# A minibinder against a bacterial MEDS domain-containing protein

The target sequence: MKSSSRGSVGGSSALQHPGSFHFISNQERKNPMNSTKDKAKIPEDDNQPMRFANATLGQHRHVCAFFHGVEEEYRVLLPFVKEGLARGEKAFHIVDPKLRDEHLQRLSSAGVDVPSVEKNGQFELHHWHEVYLRDGHFDRDRMLACMEDVLEQTQRDGFPLARVMGHAEWASGDWPGVDDFLEYECRLNDIIPQYKDAVICLYNLTKCGGNLIIDVMRTHPMILIGGIVQENPFFVPPDEFLRELRERRAPRAKVTA

The starting binder, 63 residues long: MRRFRFSRDSFPSREEFVRYLYDFLEFLLSYFRNSGFPLSEEEYRELERLFDEQLRFPERFER

The predicted pose of the binder on its target:
Amino acid sequence: MKSSSRGSVGGSSALQHPGSFHFISNQERKNPMNSTKDKAKIPEDDNQPMRFANATLGQHRHVCAFFHGVEEEYRVLLPFVKEGLARGEKAFHIVDPKLRDEHLQRLSSAGVDVPSVEKNGQFELHHWHEVYLRDGHFDRDRMLACMEDVLEQTQRDGFPLARVMGHAEWASGDWPGVDDFLEYECRLNDIIPQYKDAVICLYNLTKCGGNLIIDVMRTHPMILIGGIVQENPFFVPPDEFLRELRERRAPRAKVTA
Amino acid sequence: MRRFRFSRDSFPSREEFVRYLYDFLEFLLSYFRNSGFPLSEEEYRELERLFDEQLRFPERFER
């Protein structure tokens, strides 16, 4: 019951990034926002800025996050996870089974009372076999429905939003149905804007090939790399990318140009 | 028709937009190199092609 714990407005250093990148807040100010901003009124501030690394996530909240190894991953992600939990938001995590114990230990070491947040339903932890790879294969439509169910259930359970995070390195493997993964990532862009939630797709570069990473960048409007979150200039409009995927699968003719 | 792309409205000028794109590509490639992420020659060329596509004729800068 922390719907009005308080928004700290003054400490928005995330809005003043170094000048080496054109600041995401610049783009956020020029892009239409489909969600209301916090109004410095304590009891009614339920739309506080969502800080991620050096930026604030706004209209676009589908992020591809690239990192080299687990130290970089958790250094960037723990503040994001802790902010959400402290605000009463839901955390829904899909992890590599080999990292489950380390994931929980890093949360606990950062001060998260994992048993408590699990017991009250604020934190859910699943392995990628339980979600992405149910029954040993990837099914695009099932996974899209699952994501929509997660976002809907978050609201029914009384949380203001969820921060969804999923390890996606399995997509470099040879799983049945994996060829539909990029279409899944692309079609999430039709779902996420209907909610306030964030979906962070996590890619450990030590486990991924370059062809997957290049395509993944084309399906996410936001990118986290090198600890910096920003709008992703490689993002491709979903209809255009889906057409490209269909052309790649044509066995005879590569589209005439 | 309502494509999501970098918007010209996010940048005061085409020159600042172009500088941002070059800075982003350089940052990306530097990070891949420093982290030891192996990109093939074909994959580097694909990134450059995608970058050039963003530069040539973005609808956000027509008039």
């Amino acid at each position: 019951m922390k719907s009005s714990s308080r928004g700290s407005v003054g400490g928005s250093s995330a809005l003043q990034h170094p000048g080496s990148f054109h600041f995401i807040s610049n783009q956020e100010r020029k892009n239409p926002m489909n969600s209301t901003k916090d109004k410095a009124k304590i009891p009614e501030d339920d739309n506080q800025p969502m800080r991620f690394a050096n930026a604030t996530l706004g209209q676009h909240r589908h992020v591809c996050a690239f990192f080299h190894g687990v130290e970089e991953e958790y250094r960037v992600l723990l503040p994001f996870v802790k902010e959400g939990l402290a605000r009463g938001e839901k955390a829904f995590h899909i992890v590599d089974p080999k990292l489950r114990d380390e994931h929980l230990q890093r949360l606990s070491s950062a001060g998260v009372d994992v048993p408590s947040v699990e017991k009250n339903g604020q934190f859910e932890l699943h392995h990628w076999h339980e979600v992405y790879l149910r029954d040993g294969h990837f099914d695009r439509d099932r996974m899209l429905a699952c994501m929509e169910d997660v976002l809907e259930q978050t609201q029914r359970d009384g949380f203001p939003l969820a921060r969804v995070m999923g390890h996606a390195e399995w997509a470099s493997g040879d799983w049945p149905g994996v060829d539909d993964f990029l279409e899944y990532e692309c079609r999430l862009n039709d779902i996420i804007p209907q909610y306030k939630d964030a979906v962070i797709c996590l890619y450990n570069l030590t486990k991924c090939g370059g062809n997957l990473i290049i395509d993944v960048m084309r399906t996410h409007p936001m990118i986290l790399i090198g600890g910096i979150v920003q709008e992703n200039p490689f993002f491709v409009p979903p209809d255009e990318f889906l057409r490209e995927l269909r052309e790649r699968r044509a066995p005879r003719a590569k589209v005439t140009a | 028709m309502r494509r999501f792309r970098f918007s010209r409205d996010s940048f005061p000028s085409r020159e600042e937009f172009v500088r941002y794109l070059y800075d982003f590509l350089e940052f990306l490639l530097s990070y891949f190199r420093n982290s030891g992420f192996p990109l093939s020659e074909e994959e580097y060329r694909e990134l450059e092609r995608l970058f050039d596509e963003q530069l040539r004729f973005p609808e956000r800068f027509e008039r």

The site spans a hydrophobic stretch of the target, including L205, I213, I214, M217, I223 and I225, and the loop around P233, F234 and F235. Polar target residues such as H68, E72, R218 and E231 lie along it. The binder meets this surface with an N-terminal loop, two helices and the loop between them.

All structures and changes in binding here are computed, and none is measured. Each variant is made from the best design so far, the template, and compared with it. Edited positions always belong to the binder.

## The N-terminal loop and first helix

Binder F4 rests against target H60, P221 and F235. Should the F4Y variant bind worse than the starting design? No, it is predicted to bind better, and it becomes the template. The pose shifts, and Y4 keeps H60 and F235 but leaves P221. Tyrosine preserves the ring and adds a hydroxyl, although these contacts do not explain the gain.

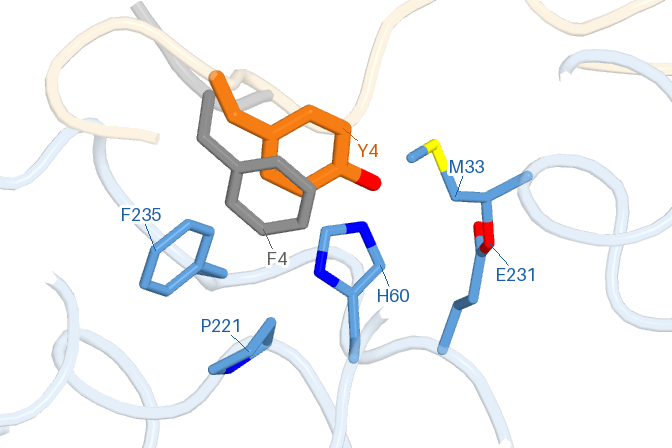
F4Y near target H60, P221, E231 and F235, with the old binder laid onto the new pose, the old side chain gray, the new one orange and target residues blue. Each close-up shows one of several predicted models, with close polar atoms joined by dashes; a bond that most other predictions lack is treated as absent in the text.

Binder Y20 hydrogen-bonds to the backbone of target E231, Y31 bonds to target H68 and E72, F37 covers target L205 through I213, and E59 has no steady partner. With Y20F, Y31H, F37L and E59R, would binding remain the same? No, it is predicted to fall sharply. In a different pose, those hydrogen bonds are gone, H31 bonds to the backbone of target L205, and L37 only grazes the surface. Disturbing several anchors at once probably costs the fit.

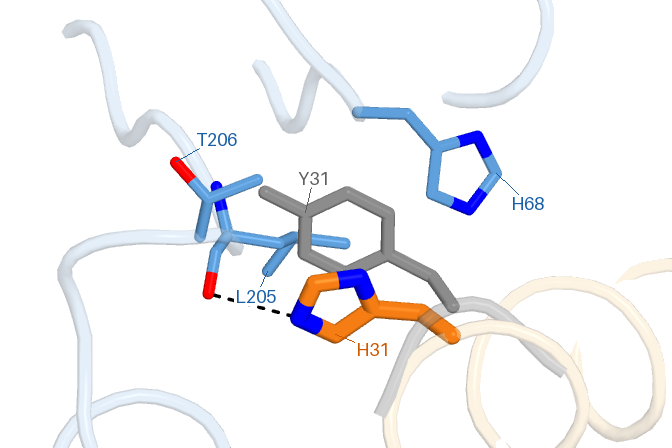
Y31H near target H68, L205 and T206, with the old binder laid onto the new pose.

Binder L25 just brushes target F234. What should we expect of L25Y? Binding is likely comparable, so the template stays. Y25 packs against F234 and binder S10 gains a hydrogen bond to target E231, but binder R5 loses its salt bridge to target E240. Gains and losses may cancel.

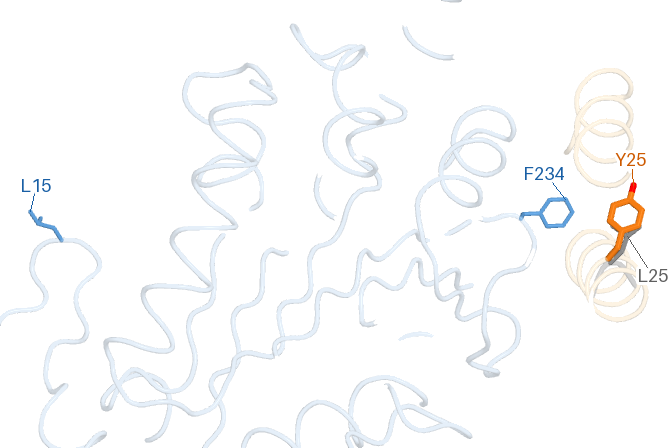
L25Y with target L15 and F234.

## The second helix and neighboring loops

Binder R56 has no lasting contact with the target. If you tried R56M, what would you anticipate? Essentially no change is predicted, and the edit is left behind. The pose shifts, but M56 finds no partner either, which probably explains why removing the charge matters little.

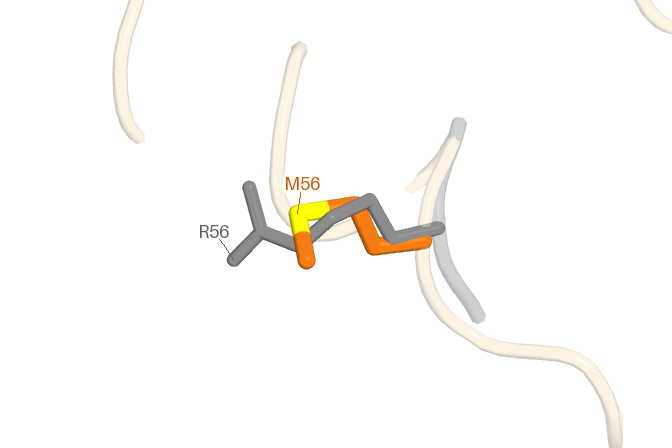
R56M, with the old binder laid onto the new pose and no target residue close enough to draw.

Binder S10 has no steady partner, while E43 lies against target G210, N211 and I214 and bonds to the N211 backbone. What do S10M and E43Q together mean for binding? It is predicted to strengthen, and both edits enter the template. M10 grazes target E231, while Q43 keeps G210 and I214 and hydrogen-bonds to N211. A neutral amide may suit this partly hydrophobic spot better than a charge, but neither edit is tested alone.

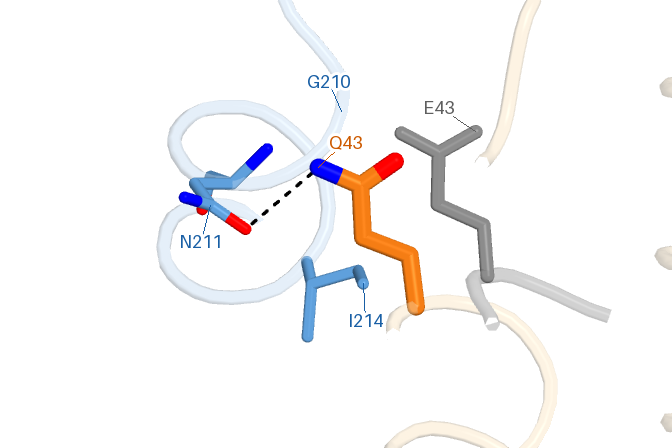
E43Q with target G210, N211 and I214.

Binder M10 lightly touches target E231, and D23 has no steady contact. True or false: with M10R and D23E, the binder no longer binds as well as the template? True, the model has it binding less well. R10 forms a salt bridge with E231, and E23 stays clear of the target. The contacts do not explain the decline: an appealing charge pair is no guarantee of a better design.

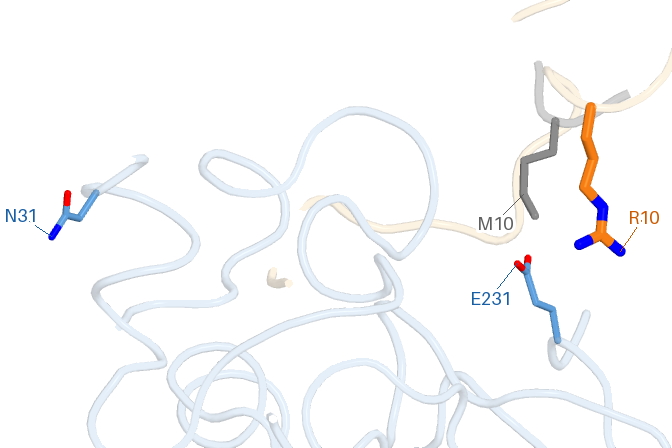
M10R with target N31 and E231.

Binder F37 covers target L205, G209, G210 and I213, and L47 meets target I214 and F234. Should a variant with F37H and L47N bind worse? Yes, far worse by prediction. No reliable pose emerges, so new contacts cannot be read. Both edits put polar groups against hydrophobic surface, which probably makes burial costly.

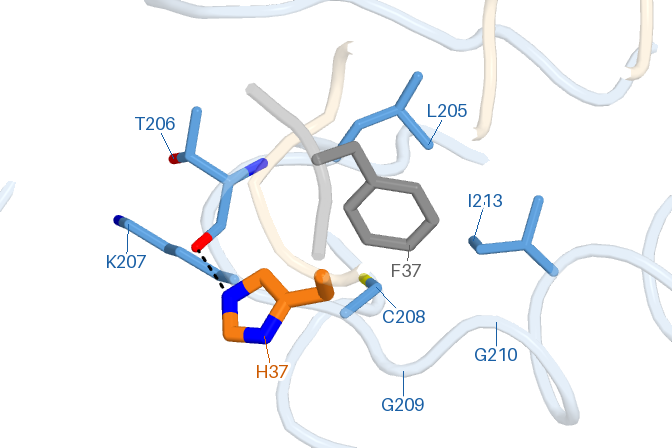
F37H with target L205, G209, G210 and I213.

Binder Q54 lies against target P233 and hydrogen-bonds to its backbone. If Q54W were the only difference, would binding hold steady? No, a large drop is predicted. The pose shifts and W54 scarcely reaches P233. The hydrogen bond is gone, but the likelier problem is that a bulky ring fits poorly beside this loop.

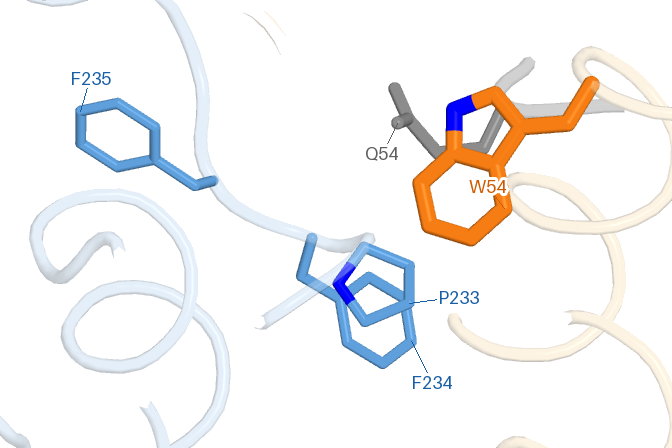
Q54W with target P233, F234 and F235.

Binder Y22 skims target S3 and R6, and L50 packs against target R218. What is the outlook for Y22N with L50R? Binding is likely impaired, and the template stays. N22 has no steady contact, while R50 lies against target R218 and F234, bringing like charges together. Repulsion is possible, but so is a cost from losing the tyrosine, and this variant cannot separate them.

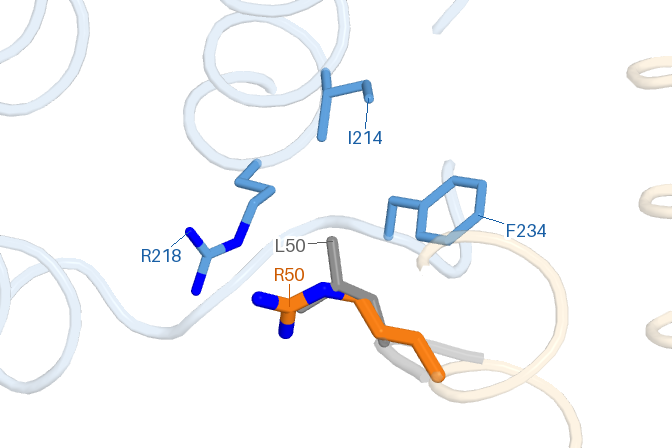
L50R with target I214, R218 and F234.

## Along the first helix

Binder E26 touches target L15, and F32 sits on target L205 and I225. What would you anticipate from E26V with F32W? A decline in predicted binding. V26 loses its contact, W32 lies on target I213 and M217 instead, and binder L47 leaves target F234. The larger ring may not fit where phenylalanine sits, though E26V could also contribute.

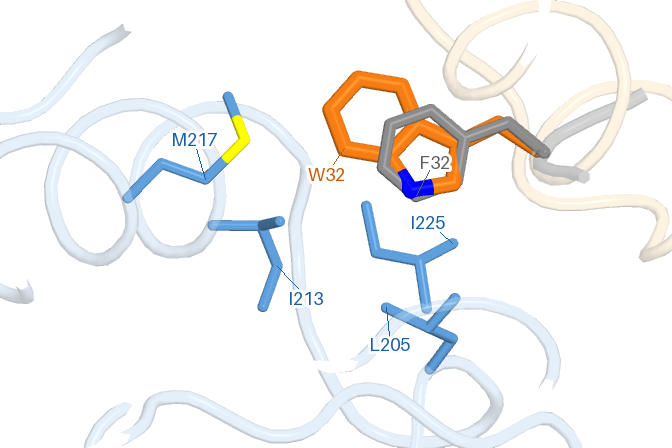
F32W with target L205, I213, M217 and I225.

In the template, E26 still meets target L15, and binder L39 rests on target G210. What follows from E26L with L39T? Predicted binding is greatly reduced. Neither new residue holds a steady contact. Threonine may be too short and polar to replace leucine, or the glutamate may matter, since it is missing from the previous variant too.

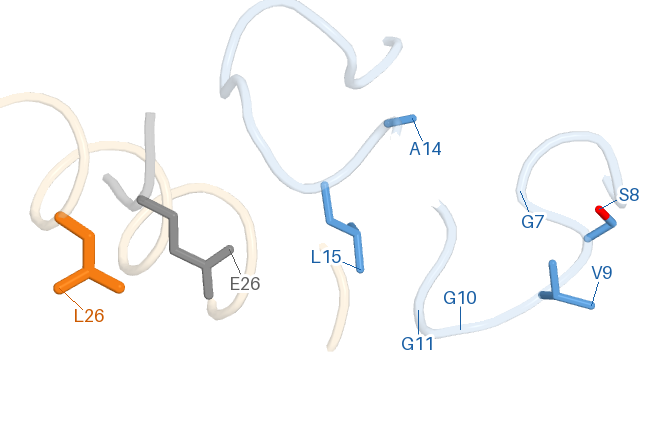
E26L with target residues G7 to G11, A14 and L15.

Binder R8 and E59 have no steady partners, L25 brushes target F234, and F27 lies on target I225, G226 and I228. True or false: R8A, L25Y, F27H and E59R together weaken binding? False, the variant is predicted to bind better, and all four edits are carried forward. Y25 packs on F234, H27 hydrogen-bonds to the backbone of I225, and A8 and R59 stay free. Binder Q54 loses its bond to target P233, so that bond seems dispensable.

Histidine can both pack and pair with an exposed strand backbone, making F27H a plausible contributor. L25Y alone made little difference earlier, but no single edit can claim this gain.

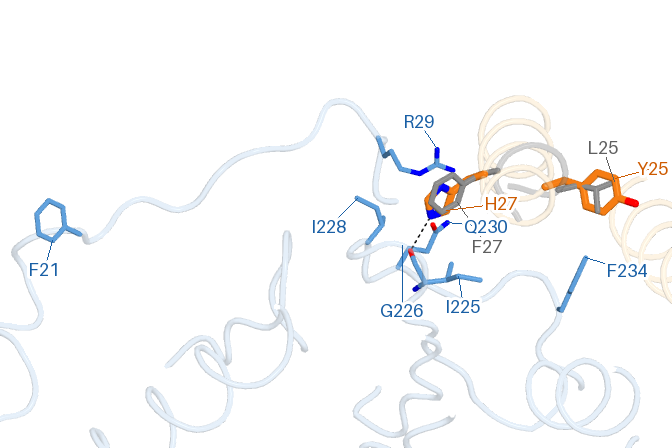
F27H and L25Y with target I225, G226, I228 and F234.

## The helices beside target H68 and I214

Binder S35 touches target H68 and makes a backbone hydrogen bond to it, while L50 meets target R218 and F234. Should S35V with L50R bind worse? No, the prediction is about the same, and the template stays. V35 keeps the packing without the bond. R50 still sits near R218 but bonds to the backbone of target I214, perhaps offsetting the repulsion. The earlier decline with L50R may therefore reflect Y22N or the different template.

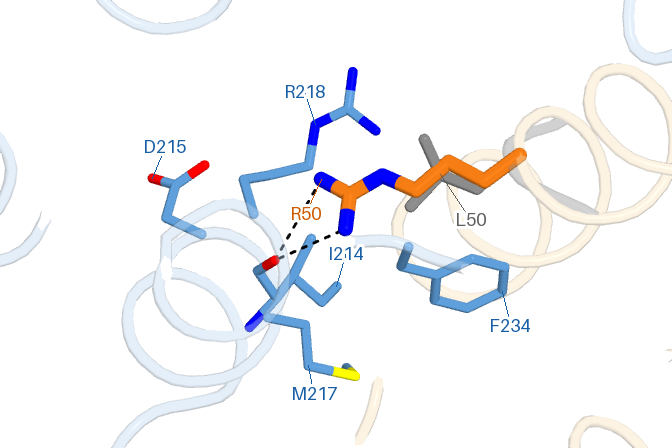
L50R near target I214, R218 and F234, with the old binder laid onto the new pose.

Binder S35 again starts against target H68, and L47 against target I214. With only S35V and L47I changed, would binding remain the same? Yes, according to the model, and neither edit is kept. V35 retains the backbone bond, which needs no serine hydroxyl. I47 keeps I214 and reaches target F234, while binder Y25 leaves F234. Swapping similar hydrophobic side chains seems merely to redistribute the packing.

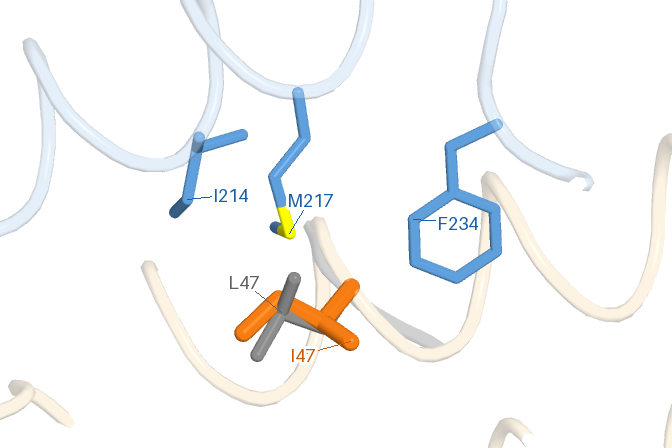
L47I with target I214, M217 and F234.

## The N terminus and the aromatic contacts

Binder M1 nestles among target H60, N189, P193, P221 and F235, while R2 forms a salt bridge with target D190 and a backbone bond with target D239. Binder F37 covers its patch around target G210, and Q54 grazes target P233. What should we expect from M1I, R2K, F37I and Q54F? Binding is likely to be severely impaired. I1 and K2 only skim the target, I37 keeps just target L205, and F54 packs on P233. Lost coverage at the N terminus and position 37 may add to the cost of a ring at 54.

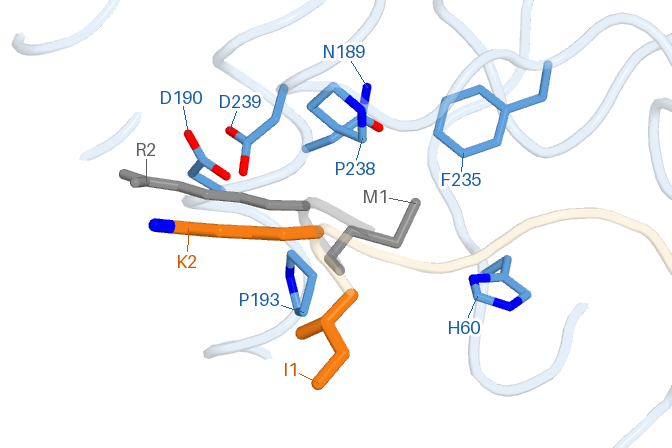
M1I and R2K with target H60, D190, P193, F235 and D239.

Binder D9, F11 and D23 have no steady partners, whereas Y31 bonds to target H68 and E72 and packs on target L205, I225 and G226. If you tried D9N, F11P, D23N and Y31E, what would you anticipate? A predicted decline. The first three positions stay free, E31 loses E72 and L205, and binder M1 loses much of its packing. Glutamate is probably a poor substitute for a ring near acidic E72, though proline could also disturb the binder's loop.

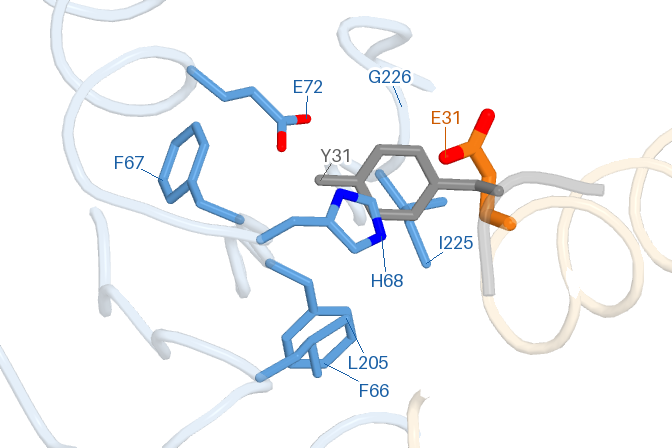
Y31E with target H68, E72, L205, I225 and G226.

Binder M1 occupies its niche by target H60 and P193, D9 is free, Y25 meets target F234, and Q43 bonds to target N211. What is the consequence of M1Q, D9N, Y25V and Q43V? Predicted binding is reduced, so the template stays. Q1 keeps only P193, N9 remains free and V25 still touches F234, while V43 loses target N211 and I214. The thinner contacts at 1 and 43 are plausible causes.

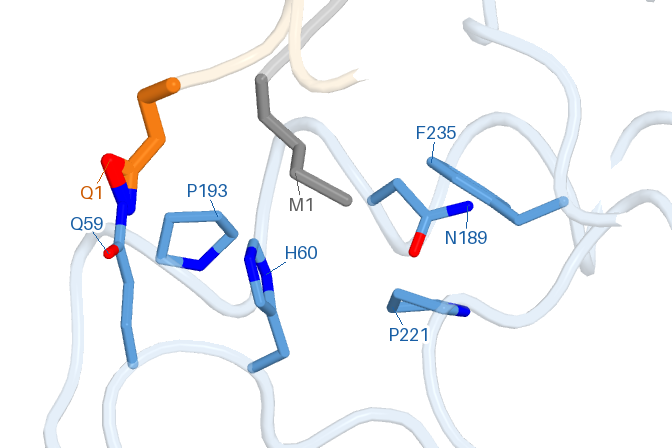
M1Q with target H60, N189, P193, P221 and F235.

## What the target asks of a binder

The best design carries F4Y, R8A, S10M, L25Y, F27H, E43Q and E59R. It is predicted to bind far better than the start, with a confidently modelled interface.

Its sequence: MRRYRFSADMFPSREEFVRYLYDFYEHLLSYFRNSGFPLSEEQYRELERLFDEQLRFPRRFER

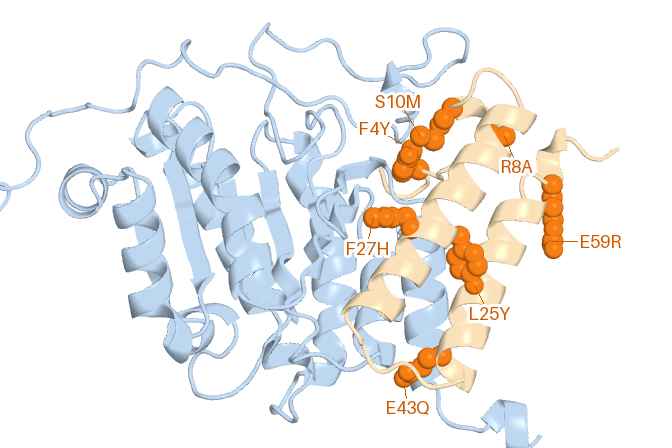
The final complex, with the target pale blue, the binder pale orange and side chains that differ from the start as orange spheres.

The predictions favor a hydrophobic center: binder F24, L28, F32, F37 and L47 against the target surface from L205 to F234. Binder F24 and L28 are never varied, so their role rests on contacts alone. Position 47 appears to accept either leucine or isoleucine.

Around that center, they favor side chains that both pack and hydrogen-bond: binder Y4 with target E231, Y20 with target Q230 and E231, H27 with target I225, Y31 with target H68 and E72, and Q43 with target N211. At the N terminus, they favor the flexible M1 in its niche and arginines at 2 and 5 facing target D190 and E240. Binder positions 35 and 56 appear tolerant.

The clearest thing to avoid is tryptophan at binder position 54. With less certainty, because the edits come in groups, the predictions also disfavor replacing Y31 or F37, enlarging F32, removing E26 and putting polar side chains at 1, 39 or 47.